Q: The target is the divalent-cation tolerance protein CutA from Parashewanella.

Target sequence: MISTDKQLHLLITSVADLDQAKTLAKLLVNSKLAACVQCYPQVSSIYLWKGEICEDQEVILHIKCLKKHMPKLEKLIENHHPYDTPELIALPIDQSSEPYLDWIKTSTQP

Starting nanobody, numbered sequentially: DVQLQESGGGLVQAGGSLRLSCAASGSVFKFLVMGWWRQAPGKEREFVARISKNGIIRLADSVKGRFTISIDSAENTLALQMNRLKPEDTAVYYCFATLGREYWGQGTQVTVSS

A: The structures are models, so every effect on binding is a prediction, not a measurement.

Q: What does p.Ile56Thr do? In the binder's CDR2, Ile56 rests against target Tyr83 and Asp84.

A: The mutant scores below the parent sequence, which is still the starting design. Threonine keeps the Asp84 contact but loses Tyr83, probably because a smaller, more polar side chain covers the ring less well.

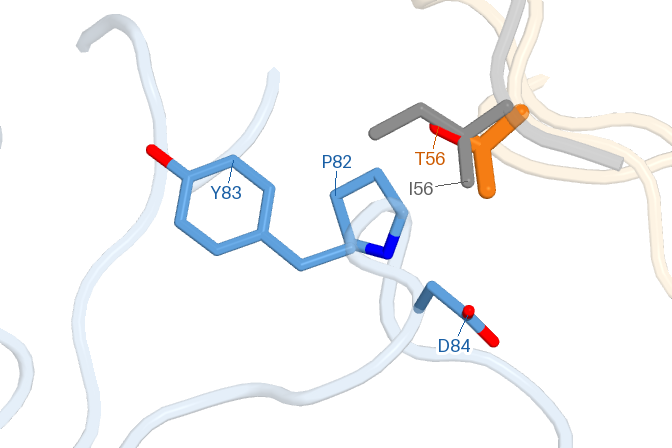
The p.Ile56Thr site by target Pro82, Tyr83 and Asp84, with the old side chain gray, the new one orange and target residues blue. Here and below, any dashes link polar atoms that lie close in one sampled model; the description keeps to bonds found in a majority of the models.

Q: And p.Thr98Ile? This CDR3 threonine both touches and hydrogen-bonds to target His80.

A: It scores far below the parent sequence, and the models give no reliable binding arrangement. Isoleucine is larger and has no hydroxyl, so crowding or the missing hydrogen bond could be responsible.

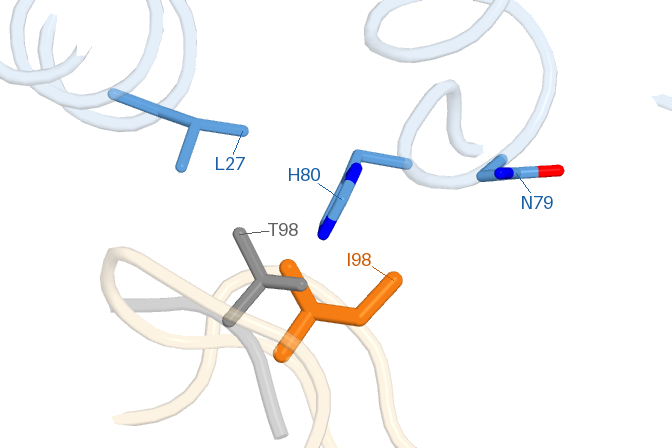
The p.Thr98Ile site with target Leu27, Asn79 and His80.

Q: In CDR1, Leu32 nestles among target Gln20, Thr23, Leu24 and Pro82. What about p.Leu32Asp?

A: The mutant falls far below the parent sequence, with its placement uncertain. Aspartate would bring a charge into a largely nonpolar hollow between a helix and a loop, and probably cannot fill it as leucine does.

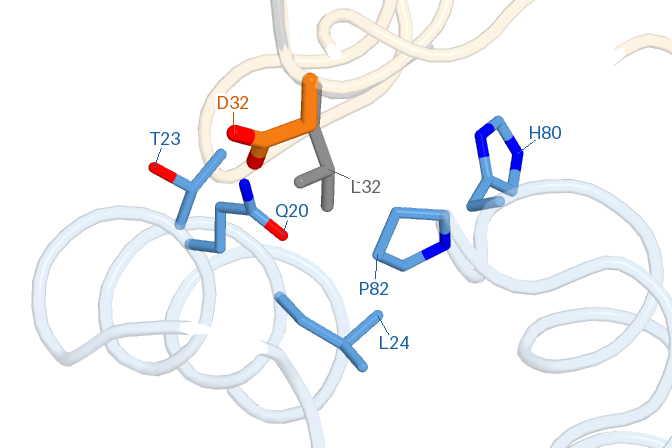
The p.Leu32Asp mutant overlaid on the parent pose, near target Thr23, Leu24 and Pro82.

Q: How does p.Ser52Gly + p.Ile56Val fare? In CDR2, Ser52 touches target Pro82 and hydrogen-bonds to its backbone, while Ile56 meets Tyr83 and Asp84.

A: Together they score far below the parent sequence. No dependable complex emerges. Both mutations remove atoms facing the same target loop, which may loosen the fit, but their effects cannot be separated.

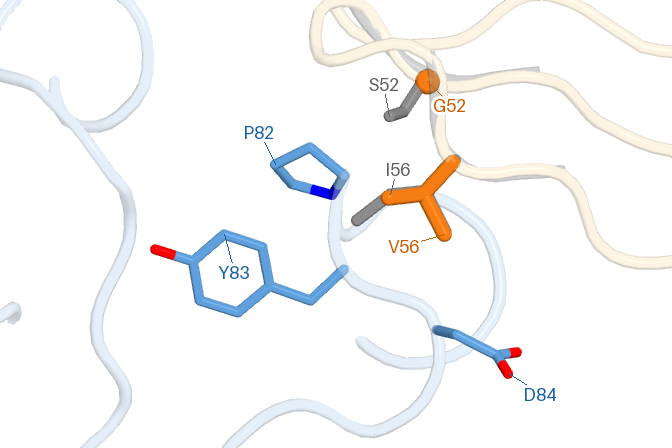
The p.Ser52Gly + p.Ile56Val sites with target Pro82, Tyr83 and Asp84.

Q: What happens with p.Leu32Ile, in the hollow formed by target Gln20, Thr23, Leu24 and Pro82?

A: This scores far below the parent sequence, without a trustworthy pose. Isoleucine matches leucine in size and is also hydrophobic, but it branches nearer the backbone, so shape seems to matter here.

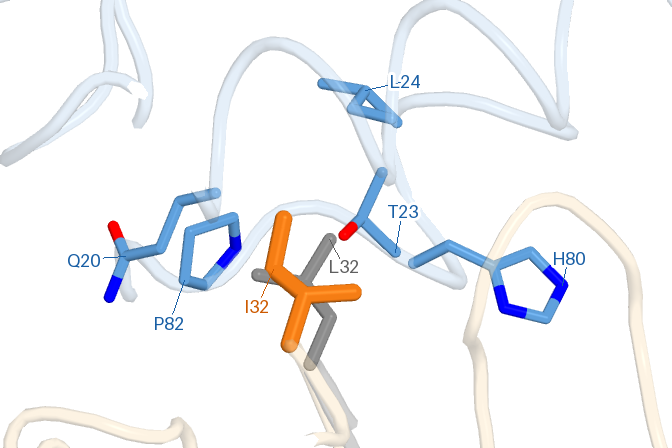
The p.Leu32Ile site with target Gln20, Thr23, Leu24 and Pro82.

Q: Take p.Phe29Asp + p.Arg101Tyr. Phe29 in CDR1 has no consistent target contact, and Arg101 in CDR3 only grazes target Leu27 and Asn30.

A: The pair scores above the parent sequence and takes its place. Tyr101 lies against Asn30, while Asp29 makes no lasting contact. The ring's packing may help, though an indirect effect of Asp29 is also possible.

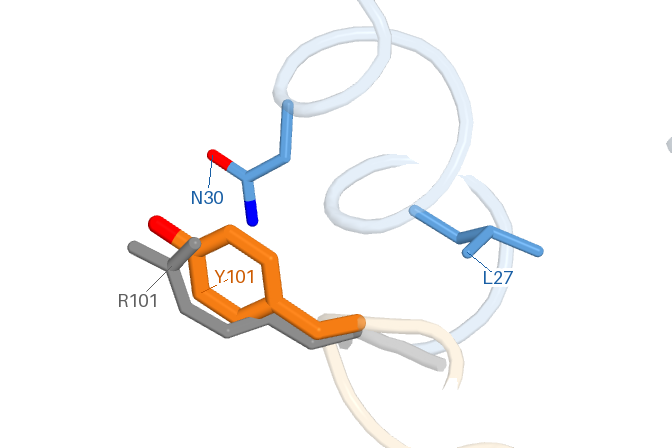
The p.Arg101Tyr site with target Leu27 and Asn30.

Q: What about p.Gly100Trp + p.Tyr101Arg? The backbone of Gly100 in CDR3 hydrogen-bonds to target Leu27 and Asn30, and Tyr101 leans on Asn30.

A: Scoring above the parent sequence, this mutant replaces it, with Asp29 retained. Trp100 packs against target Lys26 and Asn30 in place of the backbone bonds, and the restored Arg101 again makes only glancing contact. Binder Arg50 gains a hydrogen bond to the target's Glu78 backbone. The broad indole covering the helix is a plausible cause, though it is not tested alone.

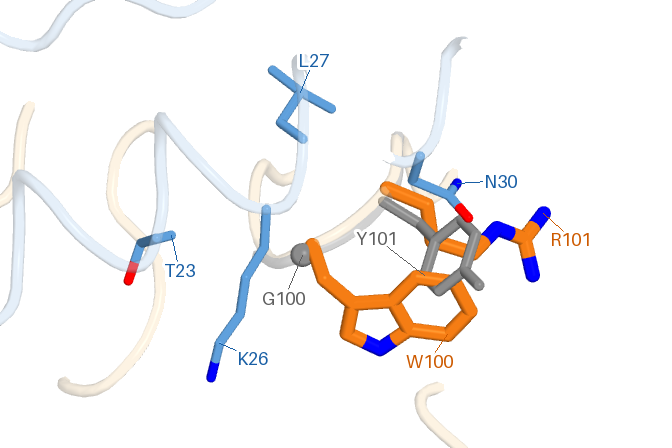
The p.Gly100Trp + p.Tyr101Arg sites with target Lys26, Leu27 and Asn30.

Q: And p.Leu32Phe + p.Trp100Tyr? Leu32 fills the hollow by target Leu24 and Pro82, and Trp100 covers Lys26 and Asn30.

A: The result is far below the parent sequence, and the docking is unreliable. Phenylalanine may overfill the hollow, or tyrosine may cover the helix less well.

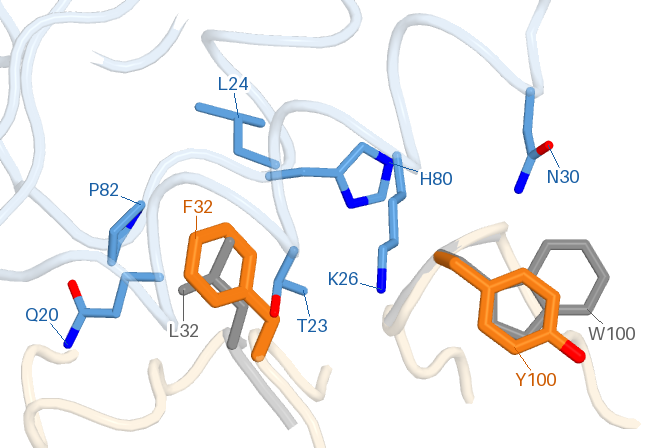
The p.Leu32Phe + p.Trp100Tyr sites with target Thr23, Leu24, Lys26, Asn30 and Pro82.

Q: Lys53 in CDR2 just brushes target Gln20, as Leu99 in CDR3 does Thr23 and Leu27. What does p.Lys53Arg + p.Leu99Met give?

A: It scores far below the parent sequence. Arg53 forms a salt bridge with target Asp19, Met99 remains marginal, and binder Arg50 loses its bond to the Glu78 backbone. These contacts do not account for so large a drop.

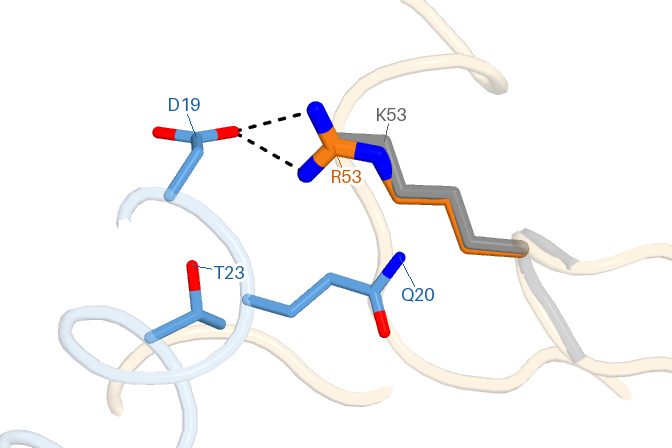
The p.Lys53Arg site with target Asp19, Gln20 and Thr23.

Q: What of p.Arg58Asn? Arg58 in CDR2 forms a salt bridge with target Asp84 and hydrogen-bonds to its backbone.

A: That mutant scores below the parent sequence. Asn58 still hydrogen-bonds to Asp84, but the salt bridge is gone, as is the bond from binder Arg50 to the Glu78 backbone. A short, neutral amide seems a poor substitute for arginine's reach and charge.

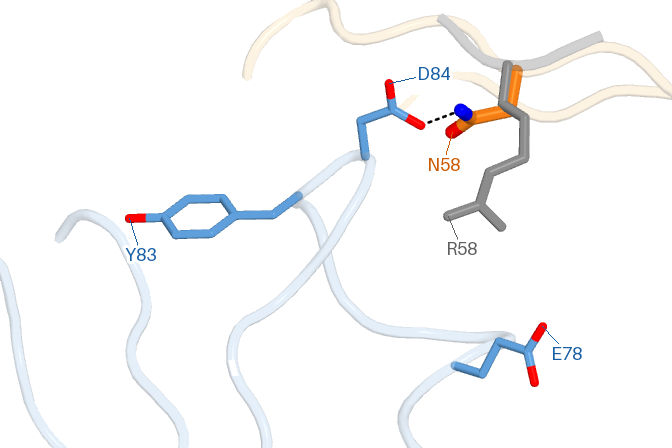
The p.Arg58Asn site with target Glu78, Tyr83 and Asp84.

Q: Consider p.Leu32Gln + p.Asn54Leu. Leu32 sits among target Gln20, Thr23, Leu24 and Pro82, and Asn54 in CDR2 hydrogen-bonds to Gln20.

A: The pair lands far below the parent sequence, with no convincing placement. It puts a polar group where leucine packs and a hydrocarbon where asparagine bonds, and either could hurt.

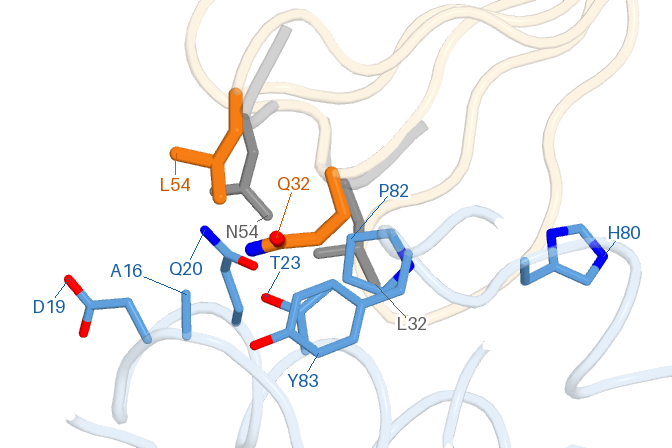
The p.Leu32Gln + p.Asn54Leu mutant overlaid on the parent pose, near target Gln20, Thr23 and Pro82.

Q: How about p.Arg50Val + p.Phe96Tyr? Arg50 in CDR2 hydrogen-bonds to the target backbone at Glu78, Asn79, His81 and Tyr83, while Phe96 in CDR3 skims Asn79.

A: This scores far below the parent sequence, and the binding mode is unresolved. Valine cannot donate arginine's hydrogen bonds where the target's helix turns into a loop. That is the likelier cause, but Tyr96 may contribute.

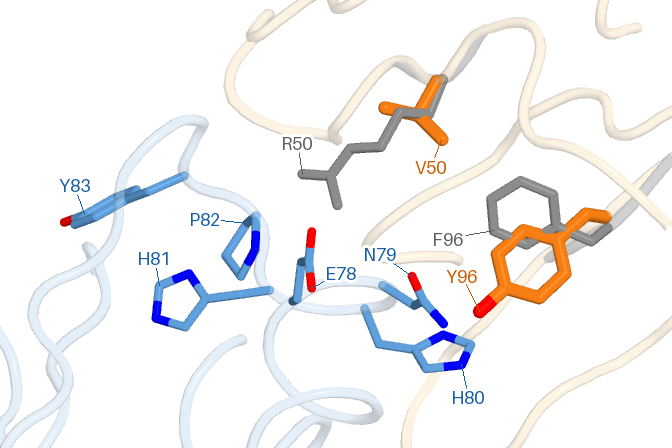
The p.Arg50Val + p.Phe96Tyr mutant overlaid on the parent pose, near target Glu78, Asn79, His81 and Tyr83.

Q: And p.Arg58Lys + p.Thr98Val? Arg58 engages the charge and backbone of target Asp84, and Thr98 touches and bonds to His80.

A: The mutant scores far below the parent sequence, leaving its position in doubt. Lysine keeps the charge without arginine's flat bonding group, and valine keeps threonine's shape without the hydroxyl. Since isoleucine alone at 98 also scores poorly, the hydroxyl is a reasonable suspect.

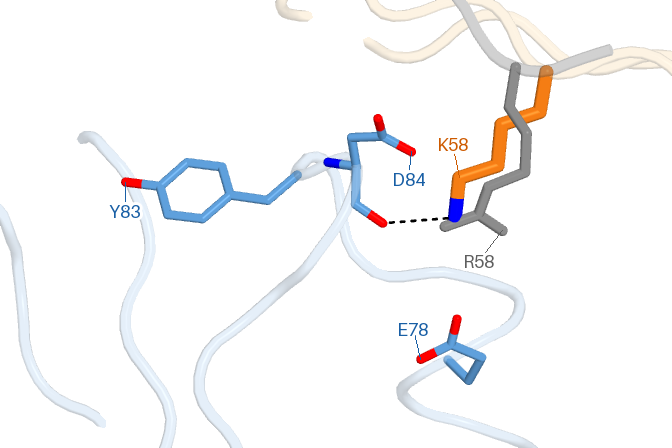
The p.Arg58Lys site with target Glu78, Tyr83 and Asp84.

Q: Glu102 in CDR3 also touches and hydrogen-bonds to target His80. What does p.Glu102Ile do?

A: It scores far above the parent sequence and becomes the new one. Ile102 packs against His80 without the hydrogen bond. Perhaps stripping water from the glutamate costs more than its bond returns, whereas isoleucine covers the ring without that penalty.

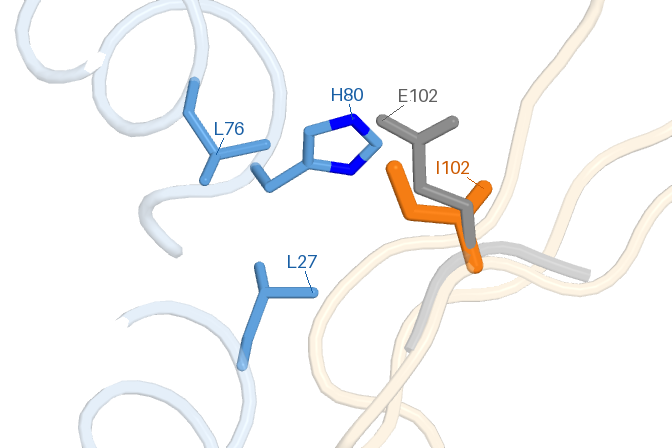
The p.Glu102Ile site with target Leu27, Leu76 and His80.

Q: What about p.Arg58Leu + p.Arg101Asp? Arg58 now bonds to the target backbone at Glu78 and Asp84 and pairs with Asp84's charge, while Arg101 grazes Leu27 and Asn30.

A: The combination scores below the parent sequence. Leu58 merely rests on Asp84, and Asp101 stays peripheral. Binder Arg50 loses its bond to the Asn79 backbone, and Trp100 trades packing on Asn30 for a backbone hydrogen bond. Losing Arg58's polar contacts probably matters, as with Asn58, though Asp101 may share the cost.

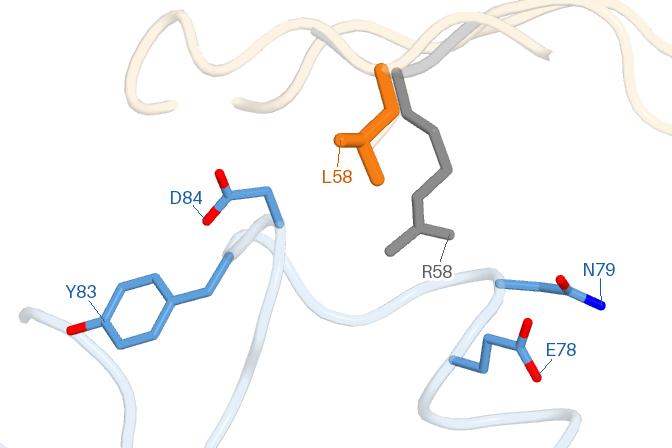
The p.Arg58Leu site with target Glu78, Asn79, Tyr83 and Asp84.

Q: How does p.Asn54Tyr + p.Ile56Tyr compare? Asn54 hydrogen-bonds to target Gln20, and Ile56 lies on Tyr83 and Asp84.

A: It comes in below the parent sequence. Tyr54 keeps the bond and packs against Gln20, Pro82 and Tyr83, while Tyr56 retains isoleucine's partners. Binder Trp100 gains backbone bonds to Leu27 and Asn30, but Arg58 loses its salt bridge to Asp84. The bulky rings may disturb that pairing, offsetting the added contact.

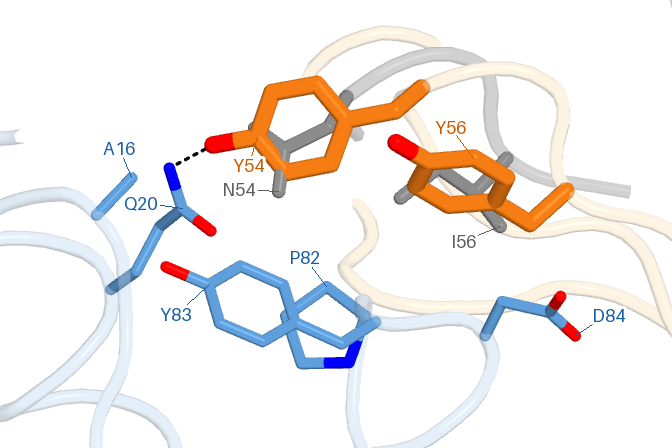
The p.Asn54Tyr + p.Ile56Tyr sites with target Gln20, Pro82, Tyr83 and Asp84.

Q: And p.Val33Leu + p.Trp100Gln? Val33 in CDR1 touches target His80, and Trp100 covers Lys26 and Asn30.

A: This mutant scores below the parent sequence. Leu33 still meets His80, while Gln100 packs on Lys26 and bonds to Asn30 through its backbone. Binder Ile102 picks up contact with Leu27, but Ser52 loses its bond to the Pro82 backbone. Reduced helix coverage or a nudge from the larger leucine could explain the decline.

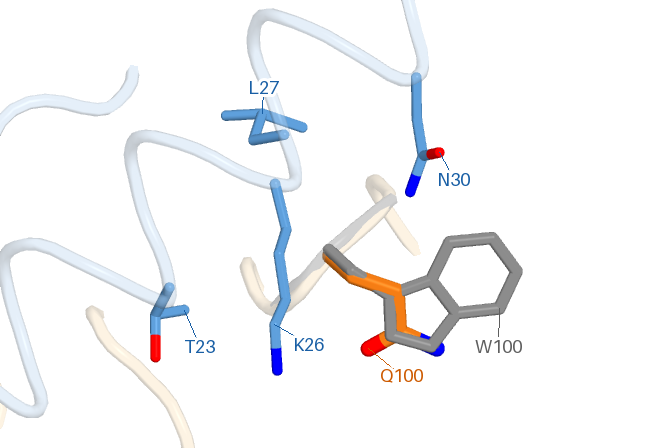
The p.Trp100Gln site with target Thr23, Lys26, Leu27 and Asn30.

Q: What does p.Leu32Asn + p.Ser52Asn give? Leu32 occupies the hollow beside target Pro82, and Ser52 touches that proline and bonds to its backbone.

A: It scores far below the parent sequence, and no credible pose is found. Asparagine may be too polar for position 32, too large for 52, or both.

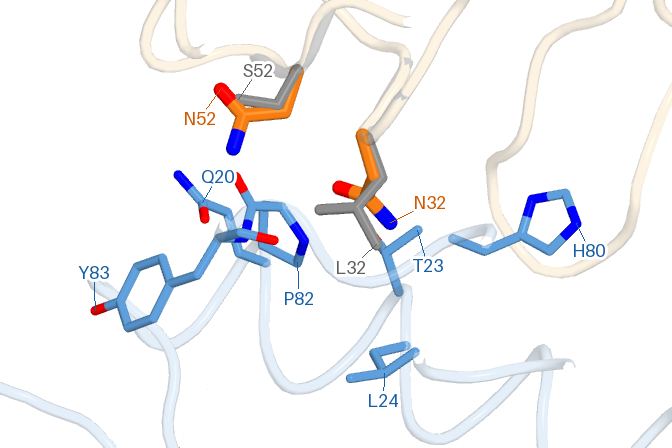
The p.Leu32Asn + p.Ser52Asn mutant overlaid on the parent pose, near target Thr23, Leu24 and Pro82.

Q: Which design comes out best overall?

A: The one carrying p.Phe29Asp + p.Gly100Trp + p.Glu102Ile, with the original arginine back at 101. It scores far above the starting design, and its interface is predicted with confidence.

Final sequence: DVQLQESGGGLVQAGGSLRLSCAASGSVDKFLVMGWWRQAPGKEREFVARISKNGIIRLADSVKGRFTISIDSAENTLALQMNRLKPEDTAVYYCFATLWRIYWGQGTQVTVSS

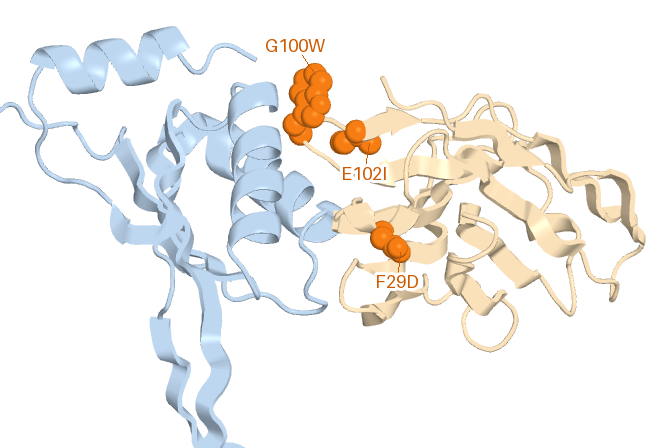
The whole final complex, with the target pale blue, the binder pale orange and side chains that differ from the start as orange spheres.

Q: What does this target want from a binder?

A: The predictions favor leucine at binder position 32, fitted between the target's Gln20–Leu24 helix segment and Pro82. Around target His80 they favor nonpolar packing from Val33, Phe96 and Ile102, with a hydrogen bond from Thr98. A broad side chain such as Trp100 appears to suit target Lys26 and Asn30.

Along the target's Glu78–Asp84 stretch, the models favor arginines at binder positions 50 and 58, bonding to exposed backbone, with Arg58 also pairing with Asp84. Small, polar Ser52 and hydrophobic Ile56 complete that face, and Asn54 bonds to target Gln20. Support for positions 33, 50, 52, 54, 96 and 100 is less direct, since they change only in pairs.

The predictions argue against replacing Leu32 even with isoleucine, removing Thr98's hydroxyl, giving up either arginine, keeping glutamate at 102 or crowding CDR2 with large rings. An extra salt bridge or more contact does not by itself mean stronger predicted binding.